# Fitting an antibody Fv to a greasy, charge-edged site on a STAS/SEC14 domain protein

This site posed two chemical problems at once. Its helices offered methionine, tyrosine, leucine and isoleucine side chains that called for close nonpolar packing, while acidic residues and a lysine nearby needed either polar partners or continued access to water. The target was a STAS/SEC14 domain-containing protein from Desulfobulbales, possibly a single domain of it. All structures and binding effects described here came from prediction, and none was measured at the bench.

Target: MDVRFDIDKEHKIITGVVSGALHRDVLLNMLAQLRIISSNNTGYNLLFDLRQTSLKSSQMHMYQVIDVLSSIVDLKEQLGDKIAHVAPDSEDRVEHALKIGALANIRGLNYEVFTDRDLAWKWLRE

Starting Fv: VH: EVQLVESGGGLVQPGGSLRLSCATSGFTENLRGMSWVRQAPGKGLVWIGEVKPRSGKTNYTPSLKDQFTISRDNAKNTLYLQMNSLRAEDTAVYYCTRPGLDKHLGPINTFKYWGQGTLVTVSS VL: DIQMTQSPSSLSASVGDRVTITCRASQDIIYFVNWYQQKPGKAPKLLIYYAHKLQSGVPSRFSGSGSGTDFTFTISSLQPEDIATYYCQQNFENPITFGQGTKLEIK

Structure prediction before any mutation:
């Protein structure tokens, strides 16, 4: 599992690029890094690029997703208004992402799911 | 505009087979599974299963999976339900249904769109 | 499989009454519940999704609440056109399951 952050100061966007197998502990570690980055770059919108990840549904069931989302909610005050989730372009991964988006929106996050990174980038800049 | 139209219902004898069709039109995306749901007279709704439009992957209610096969012809935008070894308890109105909302990808398995239903009667 | 248990199975109320229908899931399903209205001879109509979100075009007298295992559907002031059977449905995991329905009648 690998996570890389890119910071675009011109557009105020933090991009997290994740690769490898997803599981709860890796995502919580990524969010710990994001806490530091977003404290130094406050008010930035987020792009999570998950297109190069794999997922076994038993490892990221919605119960585990709640913990991950709680960490994002805890960062809300130092984040921008928008979070884009770019999922791999497959039916099962999109469905999983849409459930995450539903939970995120219920918790007051403006969270949108895409399969096209360029469309996500355009949305974040609007 | 979104439309779902079921056809192929009718009277069939116990042990018989029947194939239902659902003609579809007006959808703006092709990532969502389509489902069959049935309702016996005076009874509740029972989900039969779904098929994913790209992969062709199917999911079924386990007690029904040996009896029913769901498929889709993407060129014809048509969903099918093959029913085998029919029994009297399979008498029902059969609906095709699909999720959808106005946003980019909308909620899954939140059945916004329904056909009118087609009646299958299994009787001697 | 997730069982959805509705209460009551039938209900009679007067125009203007507040009507409450409950649905209990056999396991924690967070907010993944939908509510449908079905009038005789018609297909079900989606009213509420994700436990509390109102589908476009649905009157504001309809509402949903709850999380986890216990969910509530409410009609704040019953109207004559609300005679129907109401179903809850979980979309948390396959197989998709519905409650058994609640038949609502006007006194």
């Amino acid at each position: 599992m690998d996570v890389r952050f890119d910071i675009d100061k011109e557009h105020k966007i933090i991009t997290g690029v994740v690769s490898g197998a997803l599981h709860r502990d890796v995502l919580l570690n990524m969010l710990a890094q994001l806490r530091i980055i977003s404290s130094n770059n406050t008010g930035y919108n987020l792009l999570f690029d998950l297109r190069q990840t794999s997922l076994k549904s038993s490892q990221m069931h919605m119960y585990q997703v709640i913990d991950v989302l709680s960490s994002i909610v805890d960062l809300k005050e130092q984040l921008g208004d928008k979070i884009a989730h770019v999922a791999p372009d497959s039916e099962d991964r999109v469905e999983h992402a849409l459930k995450i988006g539903a939970l995120a929106n219920i918790r007051g996050l403006n969270y949108e799911v895409f399969t096209d990174r360029d469309l996500a980038w355009k949305w974040l800049r609007e | 505009e979104v439309q779902l139209v079921e056809s192929g219902g009718g009277l069939v004898q116990p042990g018989g087979s029947l194939r239902l069709s659902c003609a579809t039109s007006g959808f703006t995306e092709n990532l969502r599974g389509m489902s069959w749901v049935r309702q016996a007279p005076g009874k509740g709704l029972v989900w039969i299963g779904e098929v994913k439009p790209r992969s062709g992957k199917t999911n079924y209610t386990p007690s029904l999976k040996d009896q029913f096969t769901i498929s889709r012809d993407n060129a014809k935008n048509t969903l099918y339900l093959q029913m085998n070894s029919l029994r009297a308890e399979d008498t029902a109105v059969y609906y095709c249904t699909r999720p959808g909302l106005d946003k980019h990808l909308g909620p899954i398995n939140t059945f916004k769109y329904w056909g009118q239903g087609t009646l299958v009667t299994v009787s001697s | 499989d997730i069982q959805m248990t509705q209460s009551p199975s039938s209900l009679s109320a007067s125009v203007g009454d507040r009507v409450t229908i409950t649905c209990r899931a056999s396991q924690d399903i967070i907010y993944f519940v939908n509510w449908y209205q079905q009038k005789p001879g018609k297909a079900p109509k989606l009213l509420i999704y994700y436990a509390h979100k109102l589908q476009s075009g649905v009157p504001s007298r309809f509402s949903g609440s709850g999380s986890g295992t216990d969910f509530t559907f409410t009609i704040s002031s019953l109207q004559p056109e609300d005679i129907a059977t109401y179903y809850c449905q979980q979309n948390f995991e396959n197989p998709i399951t519905f409650g058994q329905g609640t038949k609502l009648e006007i006194k």

Binder residues are marked HC (heavy chain) or LC (light chain), and unmarked residues belong to the target. Numbering is sequential along each chain and follows no antibody scheme. Each trial was built on, and compared with, the best design so far, called the incumbent.

In the starting model, LC CDR-L1 and CDR-L3 covered the helical patch around M62, Y63, I66, K99, L103 and I106. HC CDR-H2 faced the acidic D89, E91 and E95, while HC CDR-H3 reached L98 and the strand bearing E112.

## The CDR3 loops and the M62/Y63 patch

Trial 1 was HC G106→D + LC N91→S + LC F92→G. HC G106 had grazed L98 and LC N91 had grazed K99, whereas LC F92 had packed against H61, M62 and Y63 and made a backbone hydrogen bond to K99. Computed binding went down. LC G92 kept that bond but none of the packing, and the other new residues found no stable partner. The HC K103 salt bridge to E112, the LC D28 backbone bond to Y63 and the LC I30 contact with I66 also disappeared. Removing the ring was a plausible cause, though the substitutions were not separated.

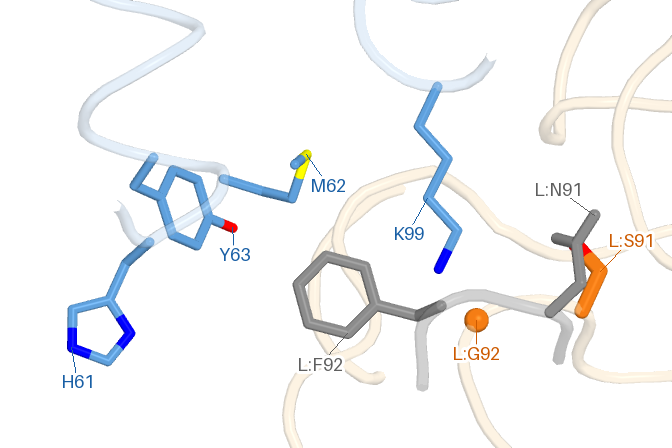
LC F92→G and LC N91→S near H61, M62, Y63 and K99, with old side chains gray, new ones orange and target residues blue. Only one of the repeated predictions is pictured each time, with dashes for its possible hydrogen bonds; the description keeps to bonds found in a majority of the models.

Trial 2 made HC G106→E alone, replacing the glycine that brushed L98. The modelled interaction was essentially unchanged, and the incumbent stayed. The glutamate made no lasting contact, while HC K103 lost its salt bridge to E112 and HC H104 left F114. This edge of the interface apparently contributed little.

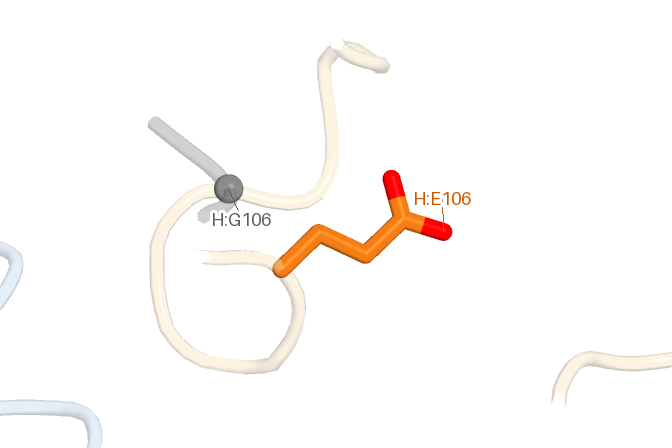
HC G106→E, with the old binder laid onto the new pose and no target residue near enough to draw.

Trial 3 tested LC I30→L, where the isoleucine had rested on M62, Y63 and I66. Computed binding went up, making this the incumbent. Leucine retained those partners and added L103. It has the same volume as isoleucine but branches farther from the backbone, which probably let it span the gap between the two helices.

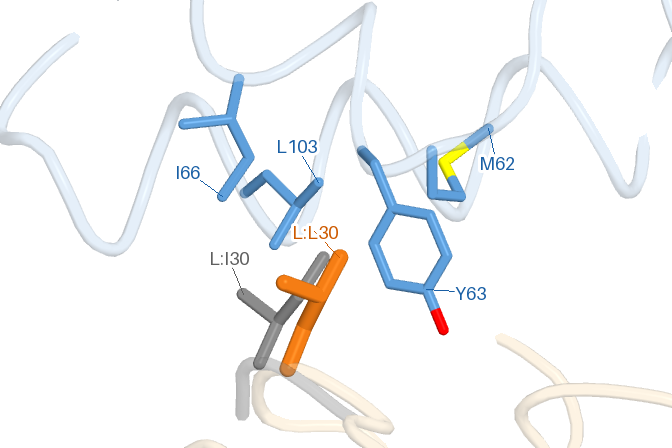
LC I30→L among M62, Y63, I66 and L103.

Trial 4 was LC F92→V, replacing the residue that covered H61, M62 and Y63 and bonded through its backbone to K99. The modelled interaction got much weaker. Valine held no steady contact, LC D28 came away from Y63, and HC K52 lost a salt bridge to the target's D92. A short, beta-branched side chain probably could not reach the surface that the ring had covered. Size was unlikely to be the whole story, since the glycine variant had kept the backbone bond and suffered less.

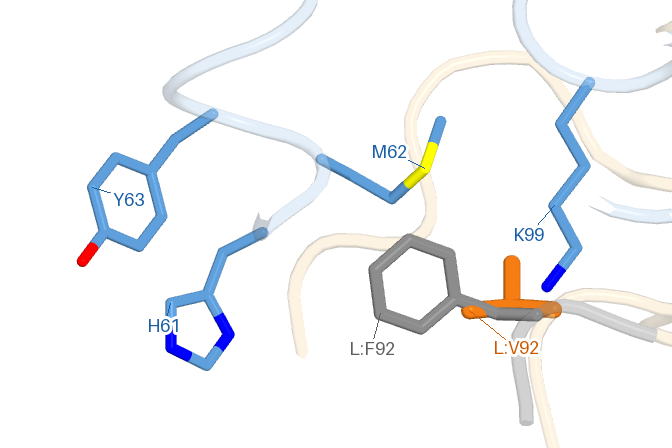
LC F92→V beside H61, M62, Y63 and K99.

## The acidic loop and CDR-L1

Trial 5 combined HC R54→Y + HC S55→G + LC Y31→K. HC R54 had formed a salt bridge with D89, packed on E91 and shared a backbone hydrogen bond with it. HC S55 had also hydrogen-bonded to E91, and LC Y31 had leaned on I106. Computed binding fell sharply, and the model could no longer place the Fv with confidence. Removing partners for the acids while putting a charge beside I106 seemed a poor match, but there were no reliable contacts to confirm that reading.

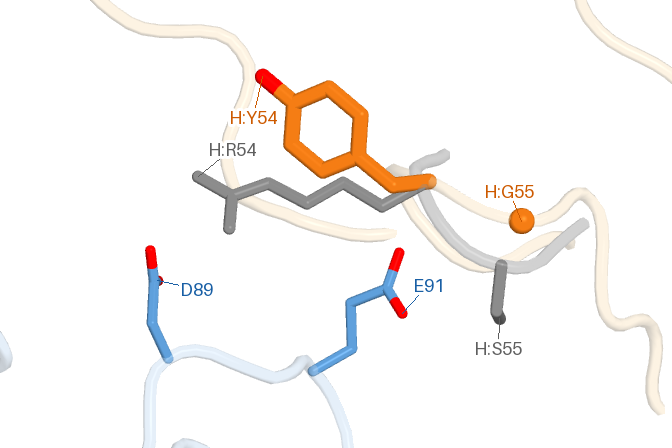
HC R54→Y and HC S55→G near D89 and E91, with the variant laid onto the earlier design's pose.

Trial 6 tried LC F32→L, at a ring that had lain against K99 and L103. The substitution was expected to hurt. Leucine only skimmed A102, and the pose shifted, pulling LC D28 and LC L30 off Y63. New contacts from HC L31 to T115, HC K103 to E126 and HC H104 to E112 did not compensate. The broad ring had probably helped seat the whole loop.

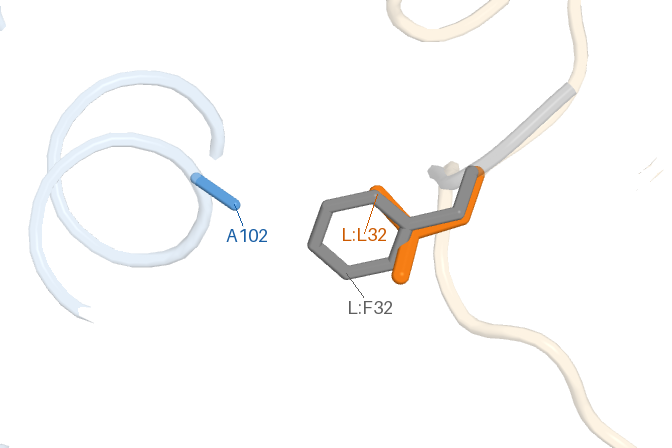
LC F32→L near A102, with the old binder laid onto the new pose.

Trial 7 was HC R54→G + HC S55→D + LC Y31→M, again changing the HC pair that held D89 and E91 and the LC tyrosine on I106. The modelled interaction became far weaker. Neither new HC residue engaged the target, although LC M31 packed on N105 and I106. In a shifted pose, LC F32 and LC Y50 engaged A102 and LC K53 paired with E112, but LC D28 left Y63 and HC I108 left K99. Losing a positive charge and adding a negative one beside the acidic loop was the likeliest explanation.

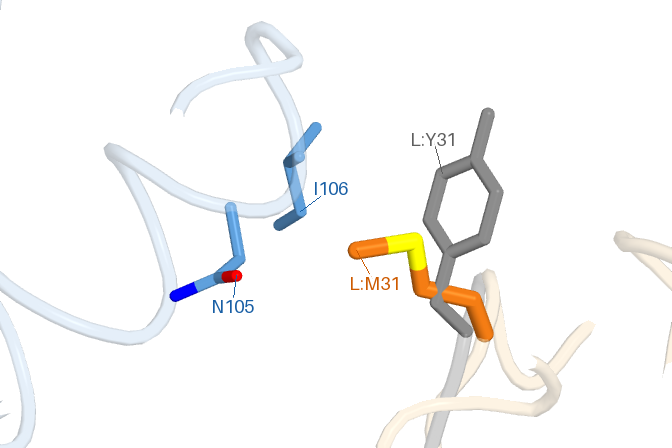
LC Y31→M near N105 and I106, with the old binder laid onto the new pose.

Trial 8 isolated HC R54→I, at the arginine that bridged to D89 and lay along E91. Computed binding went down. Isoleucine preserved only the backbone bond to E91. LC Y31 gained L103, but contacts from HC K52 to D92, HC I108 to K99 and LC F92 to H61 were lost. This suggested that arginine's charge and reach mattered, consistent with both earlier replacements here.

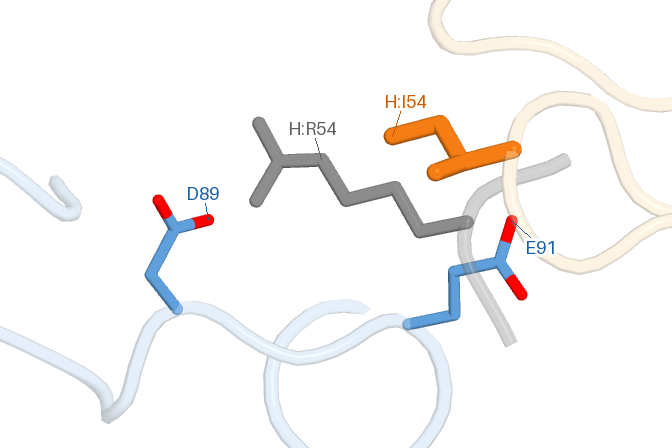
HC R54→I facing D89 and E91.

Trial 9 made LC L30→F, where leucine had touched M62, Y63, I66 and L103. The modelled interaction weakened. Phenylalanine kept all but L103, while LC D28 lost its hold on Y63 and HC R54 stopped packing on E91. LC F32 did pick up A102. The rigid ring was probably too bulky for the space that leucine had filled.

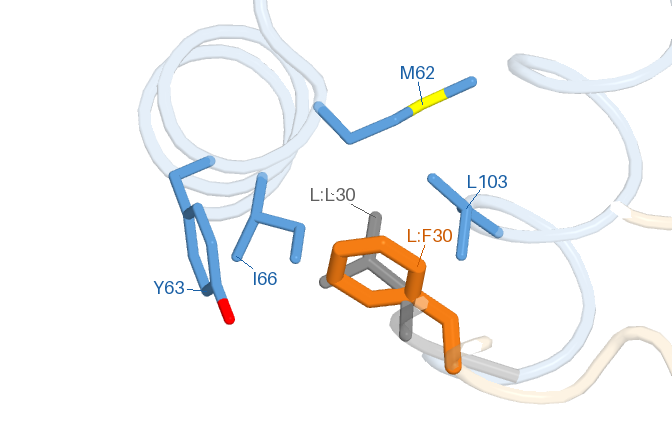
LC L30→F among M62, Y63, I66 and L103.

## The rim and the central helix

Trial 10 brought together HC P99→N + HC K103→R + LC E93→V. The proline had had no steady target contact, and in the incumbent HC K103 only grazed E112, as LC E93 did K99. Computed binding rose, and the variant became the incumbent. HC R103 formed a salt bridge with E112, LC V93 and LC F92 both packed on Q59, and HC N99 stayed off the target. Contacts from HC K52 to D92, HC R54 to E91 and HC H104 to F114 dropped out. Either the added packing or the ion pair could have helped, and no substitution could be credited alone.

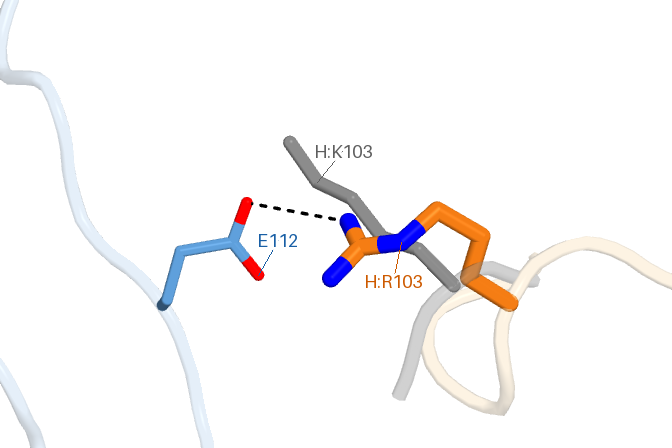
HC K103→R next to E112.

Trial 11 was HC K52→Y + HC I108→T + LC F92→L. HC K52 had packed on E91 and E95 and formed a salt bridge with the latter. HC I108 had touched E95, and LC F92 had covered Q59, M62 and Y63, with its backbone bond to K99. The combination was expected to hurt badly. HC Y52 kept the packing without the ion pair, and LC L92 retained just M62 and the backbone bond. LC F32 also left M62. HC T108 hydrogen-bonded to E95 and touched K99, HC R32 paired with E95, and HC R54 bonded to the D89 backbone. These polar gains, which must compete with water, evidently did not offset the losses.

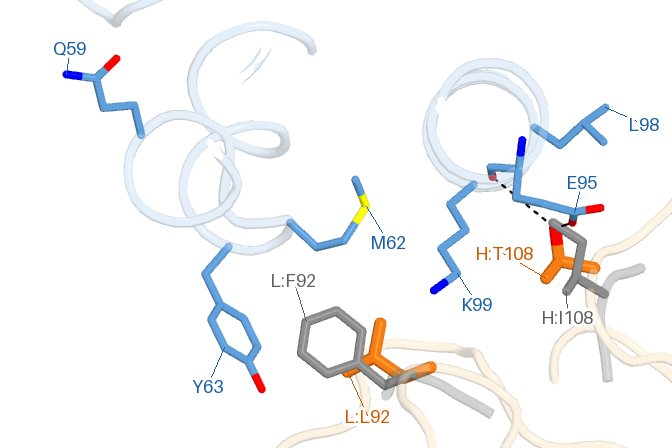
LC F92→L and HC I108→T with Q59, M62, Y63, E95, L98 and K99.

Trial 12 combined HC R32→L + HC L101→Y + LC Y31→I. Neither HC residue had made steady contact, while LC Y31 had packed on L103 and I106. The modelled interaction got stronger, and this design took over as incumbent. LC I31 added A102 to those partners, and the new HC residues remained off the target. HC L105 moved from L98 to A102 and N105, HC R54 regained its packing on E91, and HC I108 left E95. A compact aliphatic side chain may have suited that helix face, though indirect effects from the HC substitutions could not be excluded.

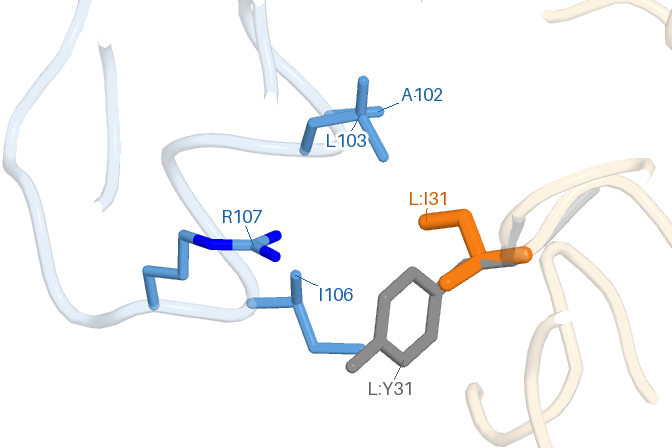
LC Y31→I beside A102, L103, I106 and R107.

Trial 13 tested LC F32→D, where the ring now packed on M62, K99 and L103. Computed binding dropped steeply. Aspartate formed a salt bridge with K99 but gave up the packing. As with leucine, the ring's coverage was missing, and placing a carboxylate near methionine and leucine probably added a desolvation cost.

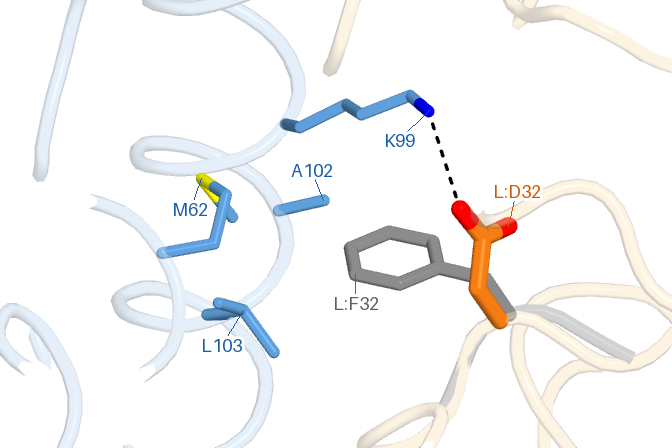
LC F32→D among M62, K99, A102 and L103.

Trial 14 was HC K52→Y + HC P53→I + LC F92→L. The lysine had packed on E91 and paired with E95, the proline had brushed E91, and the phenylalanine had covered Q59, M62 and Y63 while bonding to K99. The modelled interaction got weaker. HC Y52 packed on E91 and D92 and hydrogen-bonded to E95, and HC I53 made a backbone bond to E91. LC L92 kept only M62 and Y63. Contacts from HC L105 to N105, HC P107 to L98 and LC Q27 to Y63 vanished. The missing charge and the missing ring were both plausible causes.

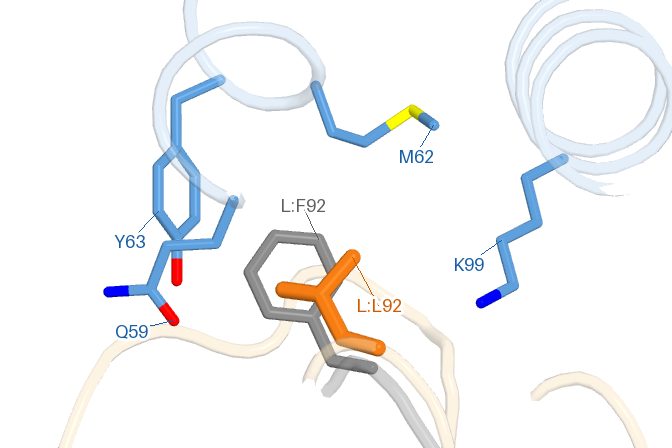
LC F92→L near Q59, M62, Y63 and K99.

## The interface as a whole

The trial 12 design was the overall best, with a confidently modelled interface and far stronger predicted binding than the start. It carried HC R32→L + HC P99→N + HC L101→Y + HC K103→R + LC I30→L + LC Y31→I + LC E93→V.

Final Fv: VH: EVQLVESGGGLVQPGGSLRLSCATSGFTENLLGMSWVRQAPGKGLVWIGEVKPRSGKTNYTPSLKDQFTISRDNAKNTLYLQMNSLRAEDTAVYYCTRNGYDRHLGPINTFKYWGQGTLVTVSS VL: DIQMTQSPSSLSASVGDRVTITCRASQDILIFVNWYQQKPGKAPKLLIYYAHKLQSGVPSRFSGSGSGTDFTFTISSLQPEDIATYYCQQNFVNPITFGQGTKLEIK

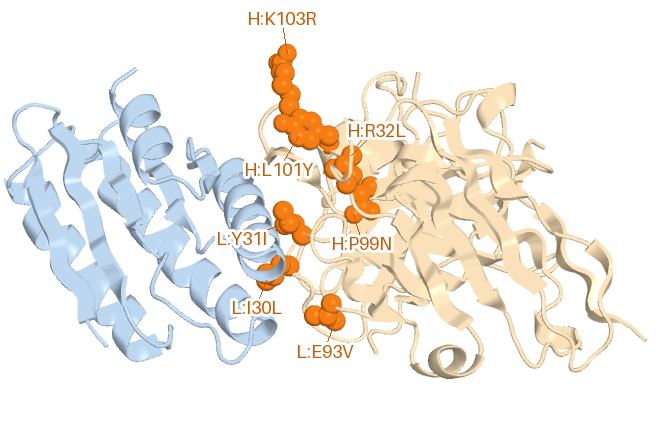
The whole final complex, with the target pale blue, the binder pale orange and side chains that differ from the start as orange spheres.

On the helical patch, the predictions favored closely fitted nonpolar side chains: phenylalanines at LC 32 and LC 92, and leucine at LC 30 spanning M62, Y63, I66 and L103. Isoleucine at LC 31 and valine at LC 93 fitted too, though each was tested only in combination. The LC D28 backbone bond to Y63 looked worth protecting, since several weaker variants lost it.

On the acidic side, they favored a long cation at HC 54 for D89 and, less certainly, lysine at HC 52 for E95 and a small hydrogen-bonding residue at HC 55 for E91. The E112 salt bridge appeared dispensable and was not a steady contact in the final model. They disfavored shrinking either phenylalanine, putting a ring at LC 30, stripping positive charge from HC CDR-H2, and trading nonpolar packing for a salt bridge to K99.